# Tuning an antibody Fv against a DUF1987 family protein

The target is a DUF1987 family protein from a Sphingobacteriaceae bacterium.

Target sequence (residues unprefixed below): MENIFIKGTKRTPEISLKLNGFMSINGISIPEDATEFYRATMEWLDKYEKLDPENINLRINFVYINTTSTSMMLRILKKVFAVCSNKDNLKIVWTYETDDSDMFEQGKVLEKLVGHSFEFEQVDSLEDED

Starting Fv (H: for heavy, L: for light, each chain numbered sequentially): VH: QVQLQQWGAGLLKPSETLSLTCGVYGESKSARDWSWVRQPPGKRLEWIGEIENAETTYYHPSLKSRVTISLDMSKNQFSLNLTSVTAADTAVYFCARISVRMGGALYPWGQGTLVTVSS VL: DIQMTQSPSFVSASVGDRVTITCRASQGVSKLVAWYQQKPGKAPKLVIYAAKRLQSGVPSRFSGSGSGTEFTLTISSLQPEDFATYYCQHTLSNPSFGQGTKLEIK

A model of the two together, with the target as the first chain:
Amino acid sequence: MENIFIKGTKRTPEISLKLNGFMSINGISIPEDATEFYRATMEWLDKYEKLDPENINLRINFVYINTTSTSMMLRILKKVFAVCSNKDNLKIVWTYETDDSDMFEQGKVLEKLVGHSFEFEQVDSLEDED
Amino acid sequence: QVQLQQWGAGLLKPSETLSLTCGVYGESKSARDWSWVRQPPGKRLEWIGEIENAETTYYHPSLKSRVTISLDMSKNQFSLNLTSVTAADTAVYFCARISVRMGGALYPWGQGTLVTVSS
Amino acid sequence: DIQMTQSPSFVSASVGDRVTITCRASQGVSKLVAWYQQKPGKAPKLVIYAAKRLQSGVPSRFSGSGSGTEFTLTISSLQPEDFATYYCQHTLSNPSFGQGTKLEIK
């Protein structure tokens, strides 16, 4: 299995999943079919679990996320939690822009539902690759 | 820097098909997100549609049955076809790049093409 | 569909004046708003993106603010070259433009 990179659009985030455990999801998530968009990510994580990864660093930076994507993110975060064989080495960084209290609160809700502490980091700008 | 130049017929009769082409020039052939916008004389800018990631098209609902946007990657050109035109389709038509990095803002723009549909 | 309502429809102002243009989205669009300047016979020019970010080459007298449903474009000291029509646009999903504000110099 190989690293996966999904290029971001104005409707779907950039996703980078690396075998070394460094992972990121950045941008805007409003796909018409969130289950279908995130399927490749879920399938990759299923395969990655079989490698018994001990270290995962997942960084999440959403500018905007709709309800169906939020539901999918909960499933992804629970899967990442289950996949990481050493929970002490699981780092989830939830980023939010200055004055975006709604994004901060969404991260707090997801943290509670996953049952693992996130790091919360305030950021200042949109970061998309062209 | 990316530069956009447009061409196509500017005078049409009712029921004809509007056909415009936007050529992409400059350093970034990797851009995959392009839009068409029009402006009737003295009126607001109106989004027509876009092609996202060189794959998916989205159209304004009022135009969806008549509009096609396509991309020719080998020529670095994207096009607009609008069928069954009427006088209401008289406008300046602009192509533009969608900048994902800028949250979907349009930059740069083509020079614009006035399309007039005679009576 | 998300509608953008722009006010005022026109402004008559003098060189050196402070001008503020307001745009309201019918639904929350986060910070996903752009502002364009258009002069007669020309293509629109991007001024502000992501509600507050100044496009390269745009004078610092231009600024933007807002998030959610309310957005503003401000010109702190109007210059003769700022005489134009200004449009807001939300960029969330299928975008739409405001009706424009024509800025005229007295």

All structures and binding outcomes here are computed predictions, not assay measurements.

## 1. L:K31W

In CDR-L1, L:K31 rested against target V63 and E97 and formed a salt bridge with E97. With tryptophan there, the candidate ranked worse than the starting design.

The ring still reached both residues, but the salt bridge was gone. A neutral aromatic probably could not make up for the positive charge beside this acidic strand residue.

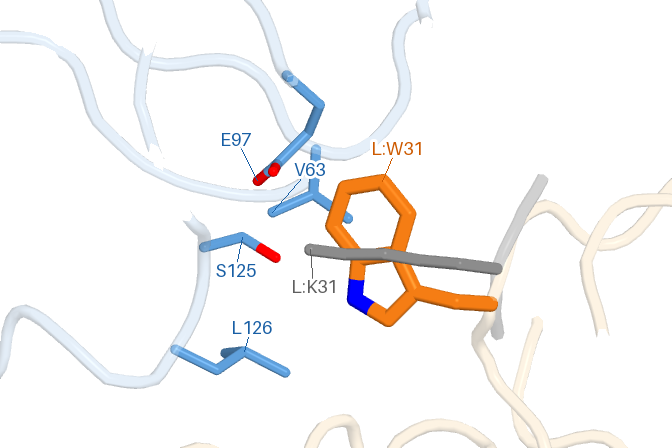
L:K31W near V63, E97 and L126, with the old side chain in gray, the new one in orange and target residues in blue. Each close-up shows one of several predicted models, with close polar atoms joined by dashes; the discussion ignores those that don't recur across predictions.

## 2. L:L32D

Its neighbor L:L32 lay against the hydrophobic side chains of I28 and V63. Aspartate ranked far worse.

No reliable binding pose emerged, so there were no new contacts to interpret. The likely problem was the cost of stripping water from a carboxylate to place it on a greasy patch.

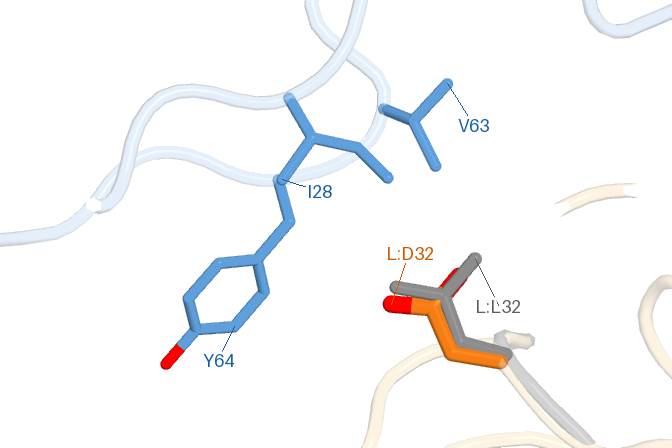
L:L32D beside I28, V63 and Y64, with the variant overlaid on the earlier design's pose.

## 3. L:S30N

L:S30, also in CDR-L1, only grazed V63 and Y64. The asparagine candidate ranked far worse than the starting design.

L:N30 found no consistent partner. L:K31 lost touch with V63, while the L:T91 backbone gained a hydrogen bond to K10. These changes do not readily explain so large a drop.

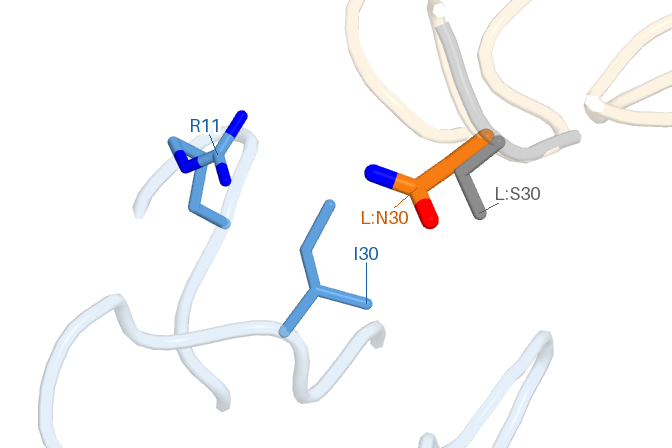
L:S30N with target R11 and I30, the old binder superimposed on the new pose.

## 4. H:V100T/L:L92I

H:V100 in CDR-H3 leaned on T9, and L:L92 in CDR-L3 sat against I30 and Y64. Mutated together, they gave a far worse ranking.

The Fv adopted a different pose, with H:T100 contacting G8 and T9 and L:I92 just brushing K10 and R11. Losing the leucine's hydrophobic contacts may have mattered, but neither mutation was tried alone.

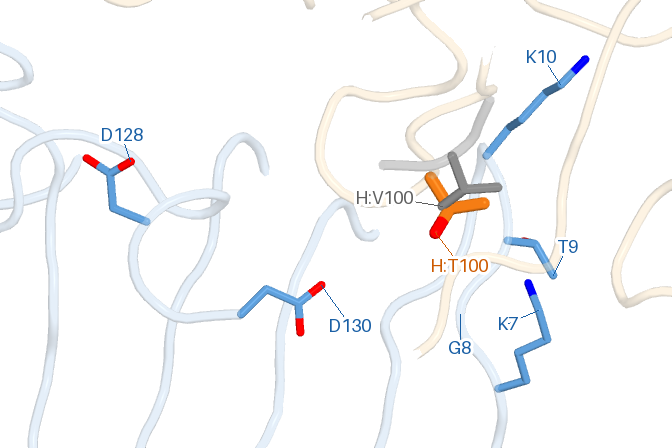
H:V100T and its target surroundings, including G8, T9 and K10.

## 5. L:S30K

This candidate replaced the serine that skimmed V63 and Y64 with lysine. It ranked better and became the best design so far.

L:K30 lay along Y64 and formed a salt bridge with D100. Lysine suits such a site: its methylenes can cover an aromatic ring while its amine reaches a carboxylate, which probably explains the gain. L:K31 also picked up a salt bridge with D124 but left V63, and H:R101 traded D128 and D130 for E129.

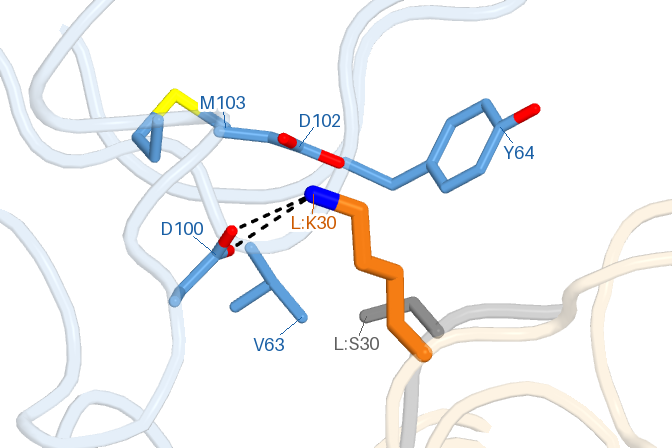
L:S30K among V63, Y64, D100, D102 and M103.

## 6. L:S93G

L:S93 in CDR-L3 hydrogen-bonded to K10 and R11 through its backbone. Glycine ranked better still and was carried forward alongside L:S30K.

The same backbone bonds remained, so the contacts do not account for the improvement. Perhaps having no side chain let the loop settle more comfortably against the target.

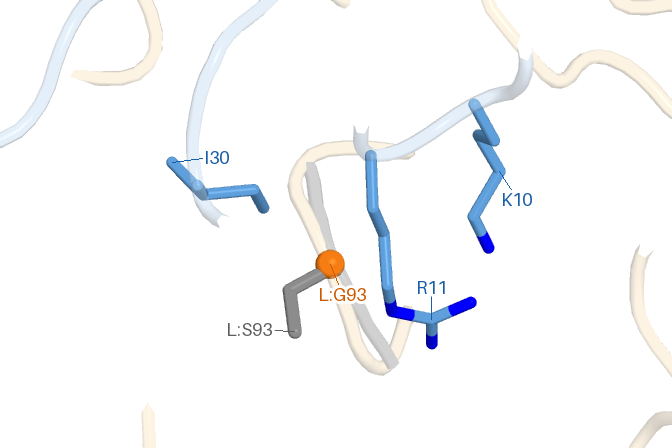
L:S93G next to K10, R11 and I30.

## 7. H:Y58H

In the best design so far, H:Y58 of CDR-H2 touched R11 and E32. Histidine left the ranking about the same, and tyrosine stayed.

The smaller ring kept R11 but lost E32, while L:K31 gained contact with E97. Either ring can lie against an arginine, which may be all this position needed.

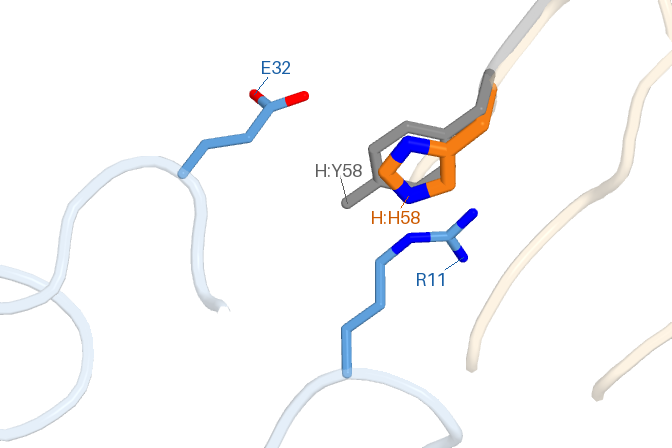
H:Y58H with R11 and E32.

## 8. H:N53H/L:R53K

H:N53 in CDR-H2 contacted T9. L:R53 in CDR-L2 formed a salt bridge with D128 and a hydrogen bond to the L126 backbone. The double mutant ranked better, and both mutations joined the best design so far.

H:H53 had no lasting target contact. L:K53 kept the backbone bond, nestled against L126 and paired with D124 instead. CDR-H3 also gained contacts along the acidic C-terminal tail: H:S99 with E129, H:R101 with E127 and H:M102 with D128. Meanwhile, H:E52 lost its salt bridge to R11. A closer fit to the tail plausibly outweighed that loss, though neither mutation can be credited separately.

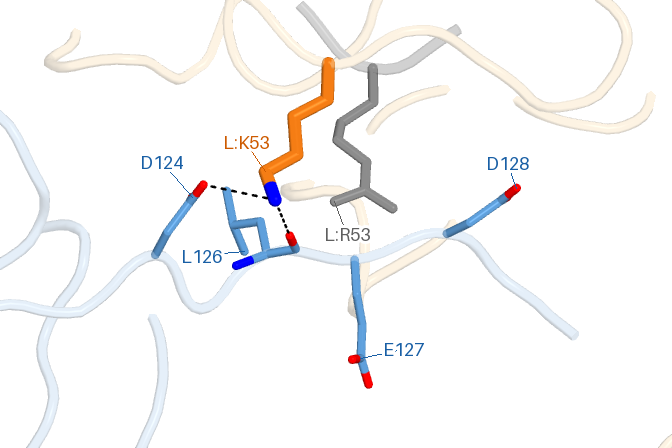
L:R53K beside D124, L126, E127 and D128.

## 9. L:G93P

L:G93, whose backbone bonded to K10 and R11, was changed to proline. The result ranked far worse than the best design so far.

Those bonds survived, but the pose shifted. H:E52 lost its hydrogen bond to T9 and H:S99 let go of E129, while H:R32 and H:D33 found new partners. Proline's ring restricts the backbone and may have forced a less favorable fit.

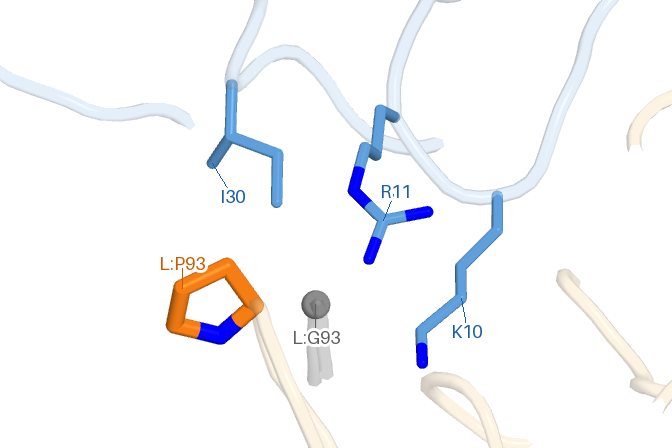
L:G93P alongside K10, R11 and I30.

## 10. H:A31G/H:R101W

The backbone of H:A31 in CDR-H1 hydrogen-bonded to K7. H:R101 lay against E127 and E129, holding E127 through both a salt bridge and a backbone-to-backbone hydrogen bond. This pair of mutations ranked worse.

H:G31 made only glancing contact with K7, H:W101 kept just E129, and H:S99 lost its hold on E129. Removing a positive charge from beside the acidic tail is a plausible cause, but the glycine may also have contributed.

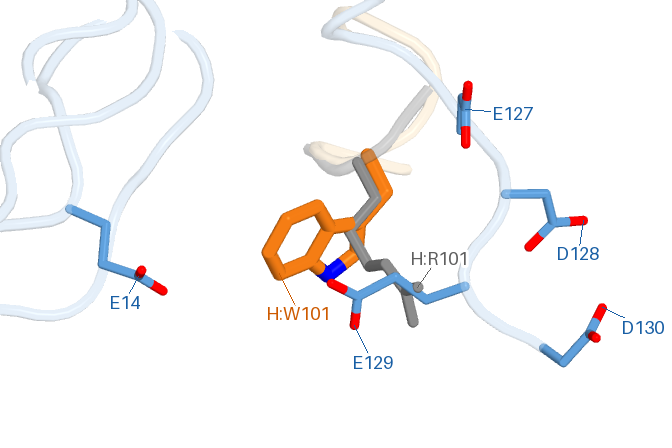
H:R101W near E127, D128, E129 and D130.

## 11. L:G93I

Here isoleucine replaced the glycine whose backbone held K10 and R11. A far worse ranking followed.

L:I93 touched I30 but lost the backbone bonds. L:L92 came off I30, and H:E50 and H:S99 lost close contact with K10 and E129, respectively. With glycine ahead of serine, and proline and isoleucine far behind glycine, this position seemed to need a small, flexible residue.

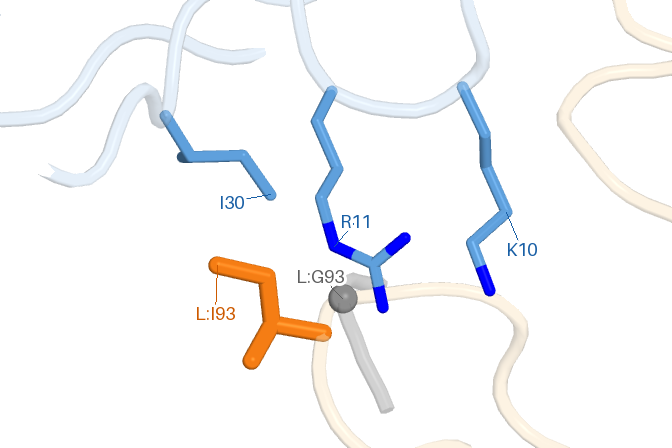
L:G93I with K10, R11 and I30.

## 12. H:V100Q

H:V100, still resting on T9, was now mutated alone, to glutamine. The candidate ranked worse.

H:Q100 kept that contact and added a hydrogen bond to the T9 backbone, while H:E50 fit less closely against K10. The extra bond may not have repaid the cost of desolvating and ordering a longer polar side chain.

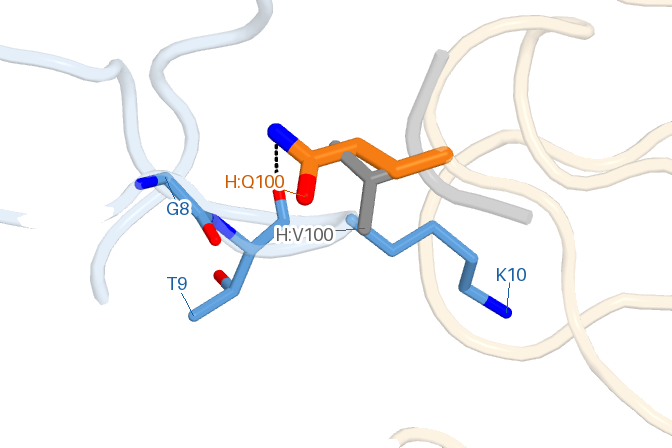
H:V100Q beside G8, T9 and K10.

## 13. L:N94S

L:N94 in CDR-L3 hydrogen-bonded to R11. With serine, the ranking was essentially unchanged, so asparagine was retained.

L:S94 also bonded to R11, although H:E50 again lost close contact with K10. Either small polar residue apparently served as a partner for the arginine.

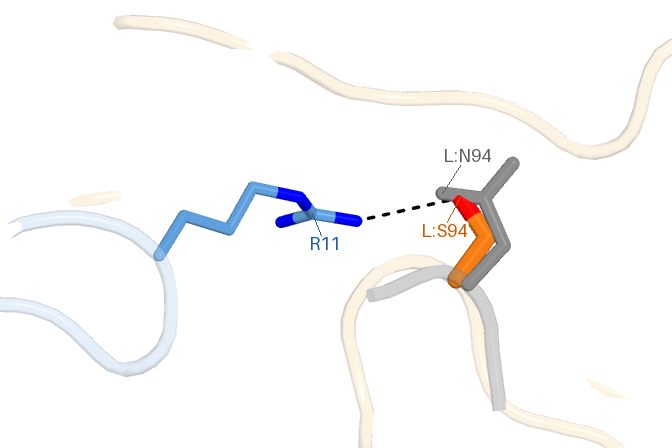
L:N94S next to R11.

## 14. L:K30T

Threonine replaced the lysine that lay along Y64 and paired with D100. It ranked worse than the best design so far.

L:T30 still touched Y64 but no longer reached D100, and H:E52 lost its hydrogen bond to T9. Like serine and asparagine, threonine is short and neutral, suggesting that lysine's advantage came from reach and charge.

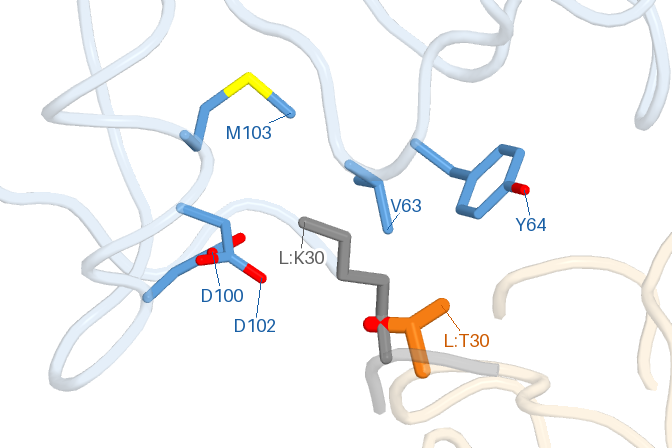
L:K30T among V63, Y64, D100, D102 and M103.

## The final design

Candidate 8, carrying H:N53H/L:S30K/L:R53K/L:S93G, was the best overall. It ranked far better than the start, with a confidently predicted interface.

Final sequence: VH: QVQLQQWGAGLLKPSETLSLTCGVYGESKSARDWSWVRQPPGKRLEWIGEIEHAETTYYHPSLKSRVTISLDMSKNQFSLNLTSVTAADTAVYFCARISVRMGGALYPWGQGTLVTVSS VL: DIQMTQSPSFVSASVGDRVTITCRASQGVKKLVAWYQQKPGKAPKLVIYAAKKLQSGVPSRFSGSGSGTEFTLTISSLQPEDFATYYCQHTLGNPSFGQGTKLEIK

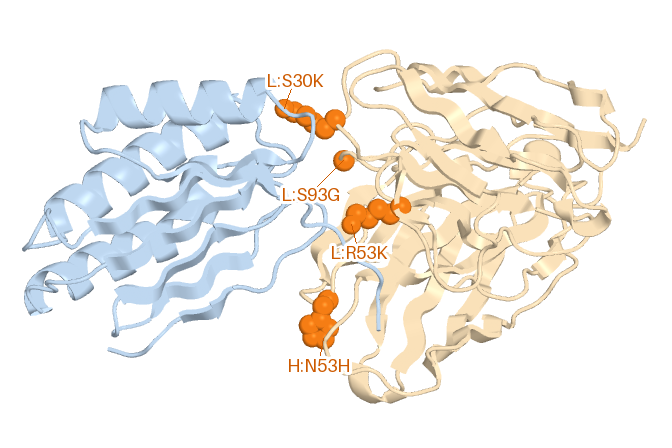
The final complex, with the target in pale blue, the binder in pale orange and side chains that differ from the start as orange spheres.

## What this target wants from a binder

The predictions favor positive charge facing the target's acidic residues: L:K30 at D100, L:K31 at E97 and D124, L:K53 at D124, and H:R101 at E127. L:K52 at D99 and H:R32 at E129 fit the same pattern but were never varied.

The patch formed by I28, I30, V63 and Y64 appears to want hydrophobic side chains, supplied by L:L32 and L:L92. At the T9, K10 and R11 loop, the predictions favor compact H:V100 and glycine at L:93, with the unvaried H:E50 providing the opposite charge to K10 and R11. There is some latitude beside R11, where either tyrosine or histidine served at H:58, and asparagine or serine at L:94.

The changes predicted to hurt were neutral replacements for the lysines at L:30 and L:31, an acid at L:32, a rigid or bulky residue at L:93, and a long polar side chain at H:100.